# Tuning a nanobody against a DUF4783 domain-containing protein

The target, a DUF4783 domain-containing protein from a Crocinitomicaceae bacterium: MKFLFTLFFIFPLFLKSDFPYEKIKQAFELNDSKKIALMCKDKVLINIMGKENVYSQSQANLVLKDFFKRKPGSSFKFFFKGQDTVKKTKQLPDGSFAIGNYKSKNSEFRVTIHLKKMSNEFKIESLIIELS

The starting nanobody: QVQLVESGGGLVQAGGSLRLSCAASGFTLRKSLVWWYRQAPGKEREWVAAIYVKPGIPWYADSVKGRFTISRDNAKNTVYLQMNSLKPEDTAVYYCNVFRFLKPDSYARYWGQGTQVTVSA

Here is the predicted structure of the unmutated complex.
Amino acid sequence: MKFLFTLFFIFPLFLKSDFPYEKIKQAFELNDSKKIALMCKDKVLINIMGKENVYSQSQANLVLKDFFKRKPGSSFKFFFKGQDTVKKTKQLPDGSFAIGNYKSKNSEFRVTIHLKKMSNEFKIESLIIELS
Amino acid sequence: QVQLVESGGGLVQAGGSLRLSCAASGFTLRKSLVWWYRQAPGKEREWVAAIYVKPGIPWYADSVKGRFTISRDNAKNTVYLQMNSLKPEDTAVYYCNVFRFLKPDSYARYWGQGTQVTVSA
Repeated sequence: MKFLFTLFFIFPLFLKSDFPYEKIKQAFELNDSKKIALMCKDKVLINIMGKENVYSQSQANLVLKDFFKRKPGSSFKFFFKGQDTVKKTKQLPDGSFAIGNYKSKNSEFRVTIHLKKMSNEFKIESLIIELS
Repeated sequence: QVQLVESGGGLVQAGGSLRLSCAASGFTLRKSLVWWYRQAPGKEREWVAAIYVKPGIPWYADSVKGRFTISRDNAKNTVYLQMNSLKPEDTAVYYCNVFRFLKPDSYARYWGQGTQVTVSA
């Protein structure tokens, strides 16, 4: 990657809580449905290959556990995080999007996650898993 | 050859409505995440609404929830932002931004030129 040396980006990220990208990545890599569910809001929209519902945390754990049983894998990589930042911003928005690729044997899934700010942390408001 | 054409901006009285359109050509929006952003004079650009075009899941910033509705028309390859109960604070240039999925882990991103919305007291 080559960057223009005349462009100097200062990212004035505030020192509050960070987005939980690494925790989400690790949870997918370990097929850890409980850890993902605990990062969800009390009510979370989950769409798995077109089947959509609003779940409690305990229900989210069960539906994700079933997904991992059917599609086990150990590879997850984010390829988009947060909002596009064409210019420097003084504050983060109330939410963020992250998109990753989950690999399970011969199948690849695009995972789209919308994070919503809740007090001092970000929680998963919606989780979309589609076959790539 | 890829093009995004925004339209529907204009001058409206407070309490009025406008519908913005973002029409795409050169590719289908079906595999896209589409945002509306806005930027008022002297302020940072802010996210307003987004839609995952398939399966049609929308999201809204708290400042516009209940007043704005994002939708799509796949036949016209167009995303709409219906803006109701407009306030002077909604005055801004509104931008369409398309996040187009190309492969499992790659994408292209396109911006429109913006459309002015002015809400008078």

The site lies mostly on the target's β-strands. Target Phe79, Phe80, Phe97, Ile99 and Ile128 offer a hydrophobic surface, accompanied by polar residues such as Asn101, Arg110, Thr112 and Glu130. The binder meets it with its three CDR loops and part of its framework. Numbering is sequential along each chain and follows no antibody scheme.

All structures here are computed, and each effect on binding is a prediction from a model's assessment of the interface, never a measurement. Each step makes substitutions in the template, the best design so far.

## 1. What does I57W + D105N do?

Predicted binding is essentially unchanged, so the template stays. In CDR2, Trp57 keeps isoleucine's contacts with target Leu45, Asn47, Glu52 and Ile128 and adds Ile46. In CDR3, Asn105 stays on target Phe79 and gains a hydrogen bond to target Asn101. Binder Pro104, however, leaves target Glu108 and Ser132, which may offset the gains.

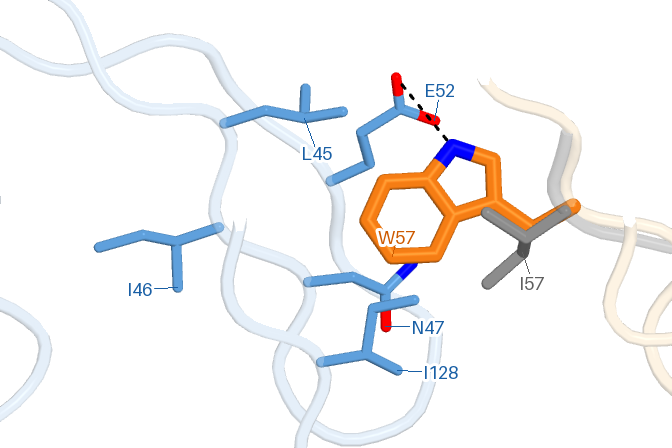
I57W beside target Leu45, Ile46, Asn47, Glu52 and Ile128 (blue), with the old side chain (gray) overlaid on the pose of the new one (orange). Here and below, any dashes link polar atoms that lie close in one sampled model; the text counts only contacts that most of the models share.

## 2. How does P104M fare?

It scores about the same and is not kept. Pro104 in CDR3 rests against target Glu108 and Ser132, whereas methionine contacts only Glu108. A longer hydrophobic side chain seems to gain little from these polar neighbours.

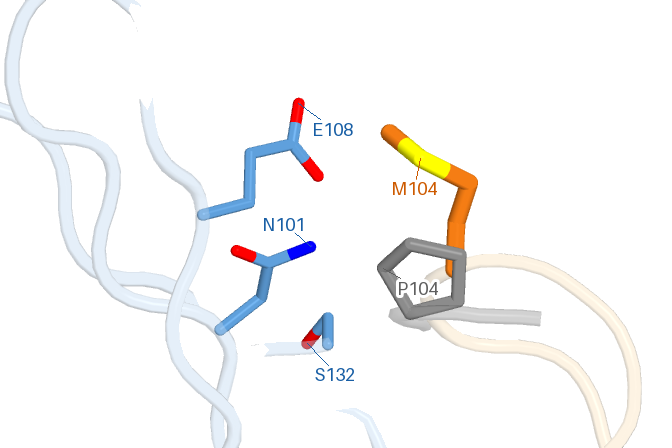
P104M with target Asn101, Glu108 and Ser132.

## 3. What follows from P104G + R109M?

Predicted binding is improved, and both CDR3 substitutions enter the template. Gly104 gives up proline's packing and only grazes target Asn101, Glu108 and Ser132. Met109 settles against target Phe80, which arginine hardly reaches. Methionine suits an aromatic partner and is a plausible source of the gain, though the substitutions are not tested separately.

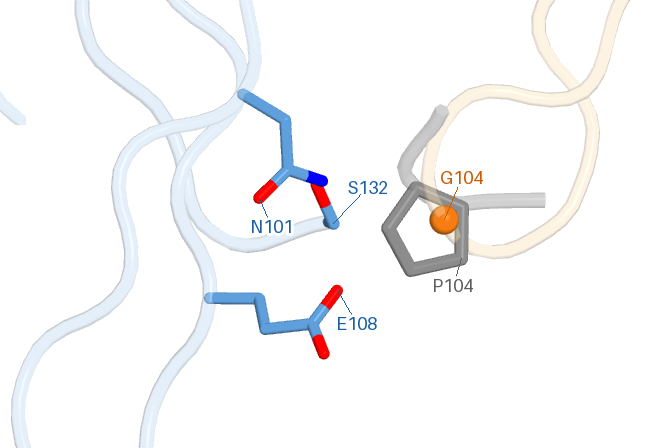
P104G near target Asn101, Glu108 and Ser132.

## 4. Does Y52F change predicted binding?

Predicted binding is reduced, and tyrosine stays. In this template, Tyr52 of CDR2 lies against target Thr112, Ile128 and Glu130 and hydrogen-bonds to Glu130. Phenylalanine retains only Ile128. The cost could come from the missing bond, the diminished packing or both.

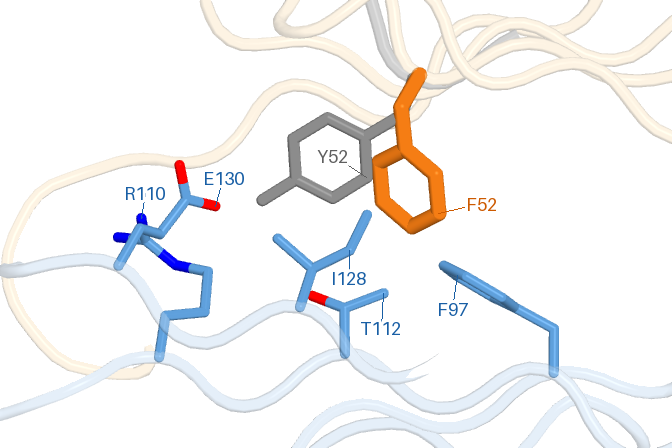
Y52F among target Arg110, Thr112, Ile128 and Glu130.

## 5. What is the effect of F101L?

The variant is a poorer predicted binder and is dropped. Phe101 in CDR3 sits against target Ile99 and Arg110. Leucine keeps Arg110 but trades Ile99 for target Phe79, and the binder shifts. A flat ring may bridge the isoleucine and arginine better than a smaller, branched side chain does.

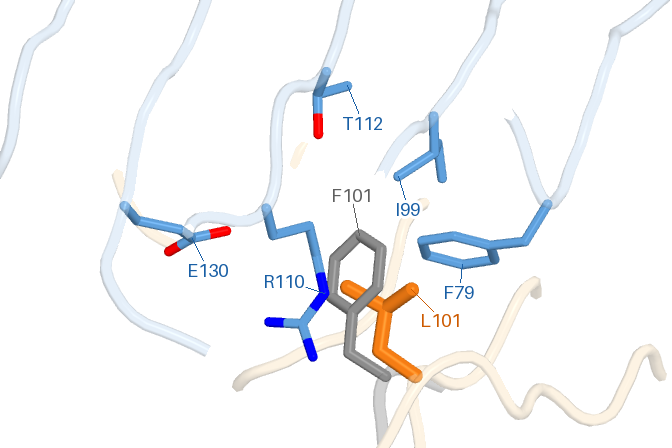
F101L with target Phe79, Ile99 and Arg110.

## 6. How does L33R + I57W + G104R compare with the template?

It is far inferior by the score and is discarded. In the template, Leu33 of CDR1 contacts target Phe97, Ile57 contacts target Leu45, Glu52 and Ile128, and Gly104 makes only glancing contact. The variant cannot be placed reliably, so its contacts are unknown. A charge beside target Phe97 could be costly, but no single substitution can be blamed.

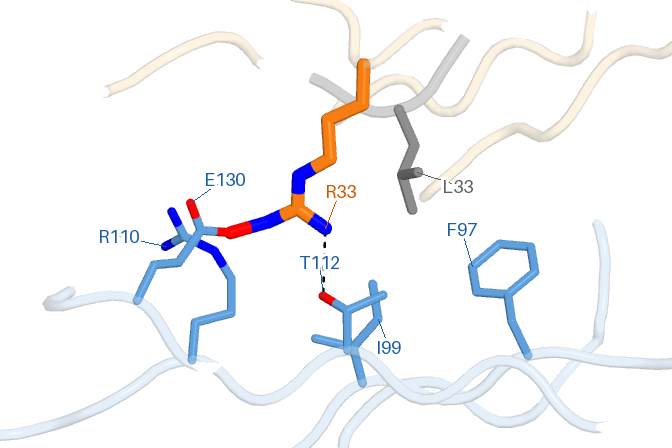
L33R near target Phe97, Ile99 and Thr112.

## 7. What happens with D105P?

Predicted binding is improved, and Pro105 joins the template. This CDR3 residue keeps aspartate's contact with target Phe79 and adds target Asn101. Elsewhere, binder Trp35 gains target Phe80 and binder Trp47 gains target Phe97, which binder Leu33 leaves. Proline probably suits the aromatic neighbour better than a carboxylate does, and may also steady the loop.

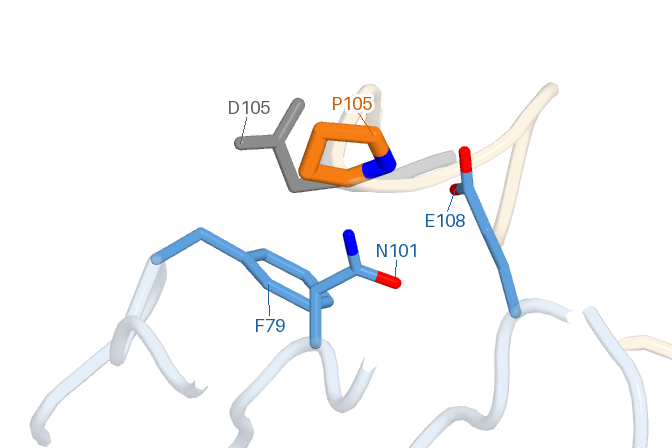
D105P beside target Phe79, Asn101 and Glu108.

## 8. Is Y52T expected to help or hurt?

It is expected to hurt greatly, so Tyr52 remains. Tyrosine now hydrogen-bonds to target Arg110 and Glu130 while touching Thr112, Ile128 and Glu130. Threonine reaches only Ile128, and binder Trp47 slips off target Phe97. Although threonine has a hydroxyl, it appears too short to span this part of the sheet.

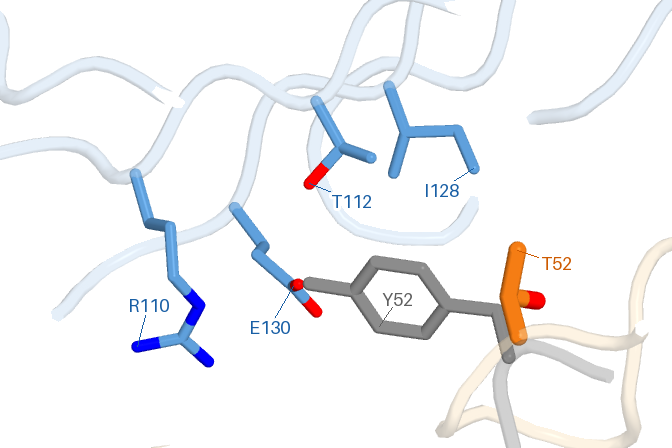
Y52T with target Arg110, Thr112, Ile128 and Glu130.

## 9. Where does F101Y + M109N lead?

Predicted binding is sharply reduced, and neither CDR3 substitution is kept. Tyr101 preserves the contacts with target Ile99 and Arg110, but Asn109 loses methionine's hold on target Phe80. The binder moves, and its Trp35 also leaves Phe80. Losing hydrophobic cover on that ring is a likely cost, although the added hydroxyl may contribute.

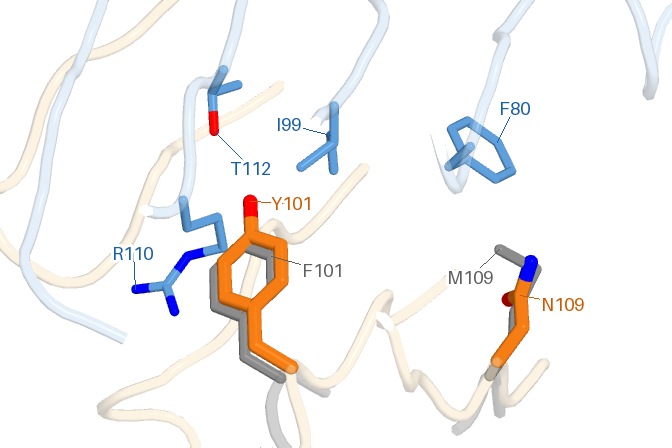
F101Y + M109N with target Phe80, Ile99, Arg110 and Thr112.

## 10. What does P55G do?

It gives a much poorer predicted binder and is set aside. Pro55 in CDR2 merely brushes target Asn47 and Glu52, and glycine merely brushes target Ile128. Yet the binder repositions: its Trp35 loses target Phe80 and Phe97, and its Trp47 loses Phe97 too. Glycine may leave the loop too flexible, with consequences across the interface.

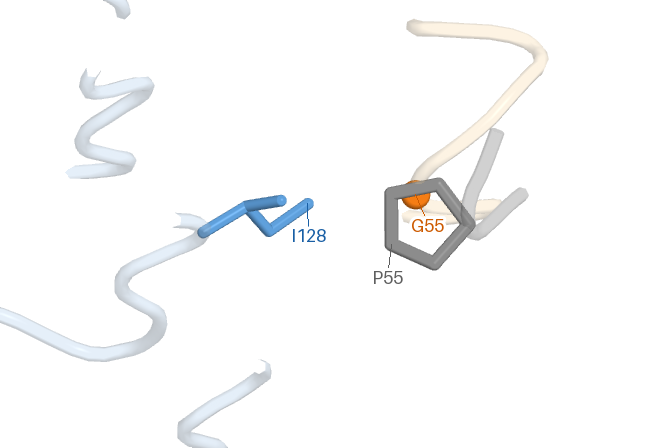
P55G near target Ile128, with the old binder overlaid on the new pose.

## 11. And what does P55L do?

It gives a better predicted binder, which becomes the template. Where proline makes only faint contact, Leu55 leans on target Ile128, and binder Lys54 gains a salt bridge to target Glu130. Binder Tyr52 loses its hydrogen bond to target Arg110 and its contact with Thr112, but the new hydrophobic and charged pairings apparently outweigh this. Proline's ring is evidently not required.

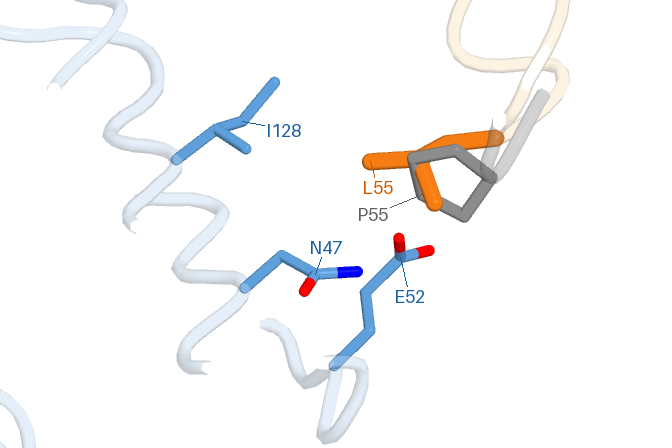
P55L with target Asn47, Glu52 and Ile128.

## 12. How does L33Y + Y52R + F101L fare?

It is far inferior by the score, and the template stands. The model finds no dependable arrangement for this variant, which alters every CDR. In the template, Leu33 skims target Ile99 and Thr112, Tyr52 engages target Ile128 and Glu130, and Phe101 covers target Ile99 and Arg110. F101L is unfavorable alone in step 5, but its share here is unknown.

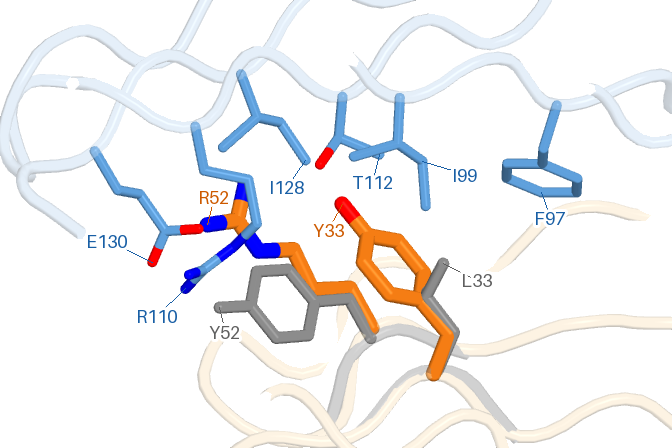
L33Y + Y52R overlaid on the earlier design's pose, near target Phe97, Ile99, Arg110 and Glu130.

## 13. Does K31N make a difference?

Predicted binding is about unchanged, so Lys31 stays. This CDR1 lysine has no consistent target contact, while asparagine hydrogen-bonds to target Arg110. Binder Tyr52 also regains its bond to Arg110, but binder Lys54 now sits near that positive charge. Repulsion may cancel the benefit of the new bonds.

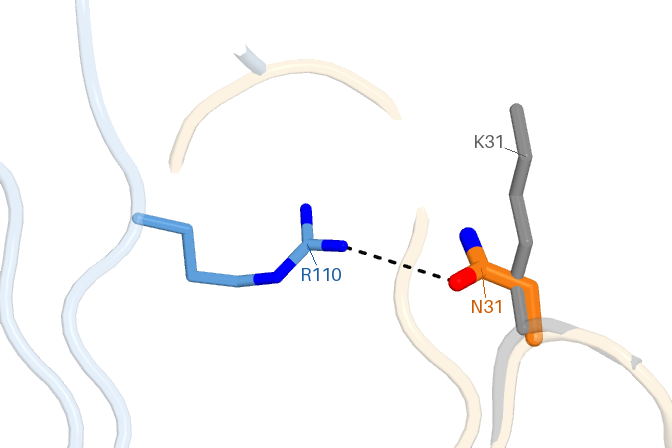
K31N beside target Arg110.

## 14. What comes of L33I + F101Y + G104L?

Predicted binding is reduced, and none is carried forward. Ile33, like leucine, scarcely meets target Ile99 and Thr112. Tyr101 keeps the ring's contacts and adds a hydrogen bond to target Thr112. Leu104 replaces glycine's light touch with packing against target Phe79, Asn101, Arg110 and Ser132. These richer contacts do not explain the decline.

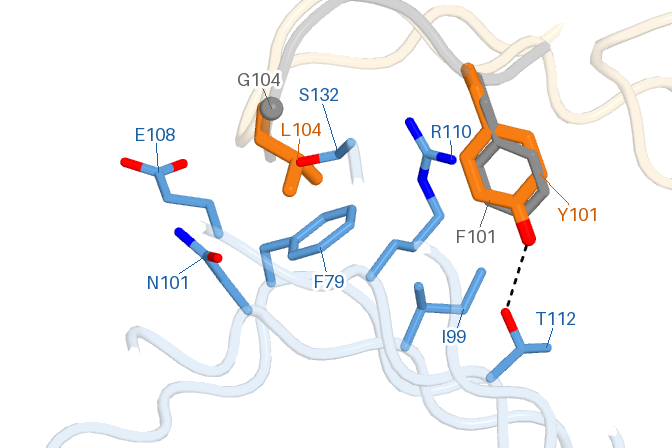
F101Y + G104L among target Phe79, Ile99, Asn101, Arg110, Thr112 and Ser132.

## 15. Is L33S expected to help or hurt?

It is expected to hurt, and leucine stays. Serine loses Leu33's marginal contacts with target Ile99 and Thr112. Binder Trp35 also leaves target Phe80, and binder Ala50 leaves target Phe97. This suggests that leucine supports neighbouring side chains in a way that a small polar residue cannot.

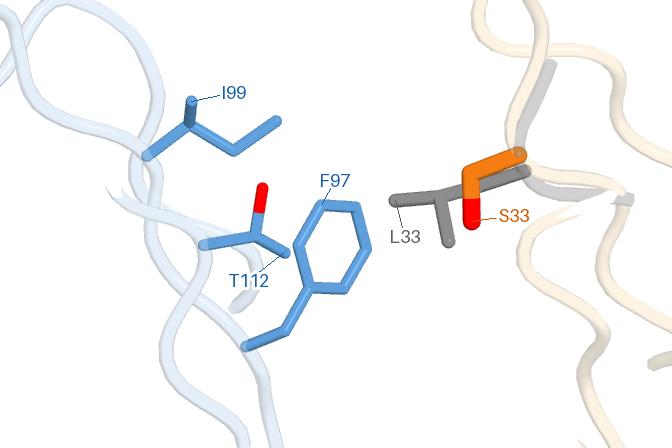
L33S with target Phe97, Ile99 and Thr112.

## 16. What about L33T?

Predicted binding is greatly reduced, and the template is retained. Threonine contacts target Phe97, which Leu33 no longer does, but binder Ala50 again loses that ring. This fits a supporting role for leucine, although the contacts do not explain why threonine fares worse than serine.

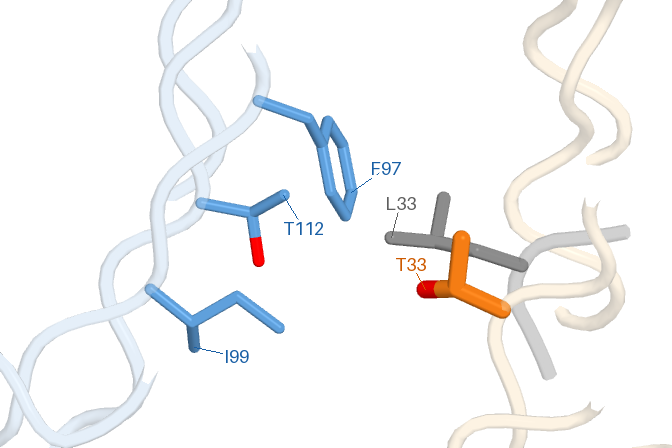
L33T with target Phe97, Ile99 and Thr112.

## 17. How does Y52F behave in the current template?

Predicted binding is roughly unchanged, so Tyr52 is kept. Phenylalanine loses the hydrogen bond to target Glu130 but still lies against Ile128 and Glu130 and adds Thr112, while binder Phe101 loses target Ile99. In step 4 the same substitution keeps only Ile128. The comparison suggests that a well-seated ring matters more than its hydroxyl.

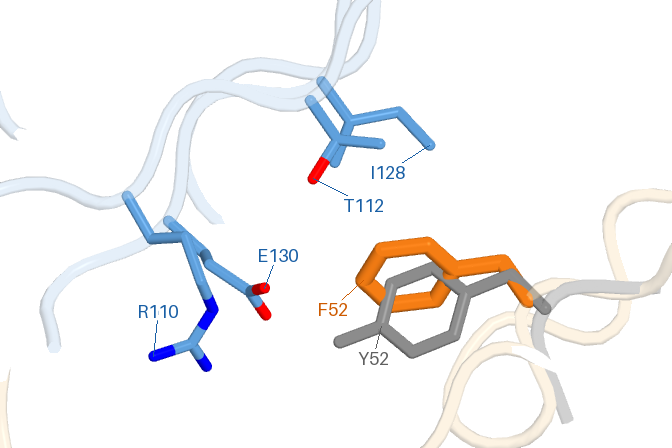
Y52F beside target Arg110, Thr112, Ile128 and Glu130.

## 18. What is the effect of K54R + F99L + A108N?

The variant is superior by the score and becomes the template. In CDR2, Arg54 preserves lysine's salt bridge to target Glu130. In CDR3, Leu99 keeps target Phe80 and Ile99 but releases Phe79, and Asn108, like alanine, has no lasting target contact. Binder Tyr52 recovers its hydrogen bond to target Arg110 and its contact with Thr112, while binder Leu55 moves from target Ile128 to Glu130. Better seating of CDR2 may explain the gain, but no substitution can be credited alone.

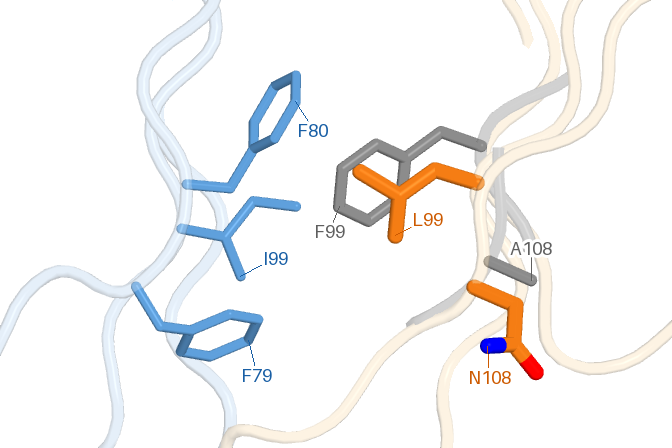
F99L + A108N with target Phe79, Phe80 and Ile99.

## The best design and what the target wants

The design from step 18 is the best overall. It carries K54R + P55L + F99L + P104G + D105P + A108N + R109M and is a far better predicted binder than the start, with a confidently modelled interface.

Its sequence: QVQLVESGGGLVQAGGSLRLSCAASGFTLRKSLVWWYRQAPGKEREWVAAIYVRLGIPWYADSVKGRFTISRDNAKNTVYLQMNSLKPEDTAVYYCNVLRFLKGPSYNMYWGQGTQVTVSA

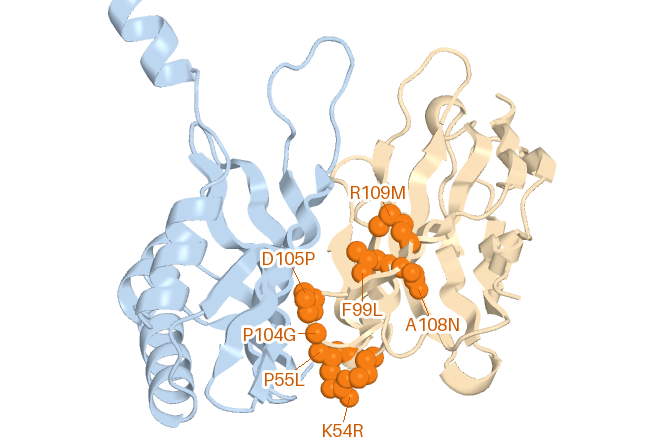
The final complex, with the target pale blue, the binder pale orange and side chains that differ from the start as orange spheres.

The predictions favor broad hydrophobic cover of the target's strands. Binder Trp35, Trp47, Ala50 and Trp59 surround target Phe97, though none is varied here. Binder Trp35, Leu99, Tyr107 and Met109 cover target Phe80. Proline at binder position 105 suits target Phe79 and Asn101, and phenylalanine at binder position 101 spans target Ile99 and Arg110.

Around target Ile128 and Glu130, the predictions favor an aromatic ring at binder position 52, preferably tyrosine, and leucine at 55. Salt bridges from binder Arg54 to target Glu130 and from binder Asp62 to target Lys116 complete the modelled interface.

On the binder, they disfavor threonine at 52, glycine at 55, leucine at 101 and small polar replacements for Leu33. Tyr101 and Asn109 appear only in losing combinations, so the case against them is less direct. Added hydrogen bonds do not reliably improve predicted binding, and even a residue with little direct contact may be holding its neighbours in place.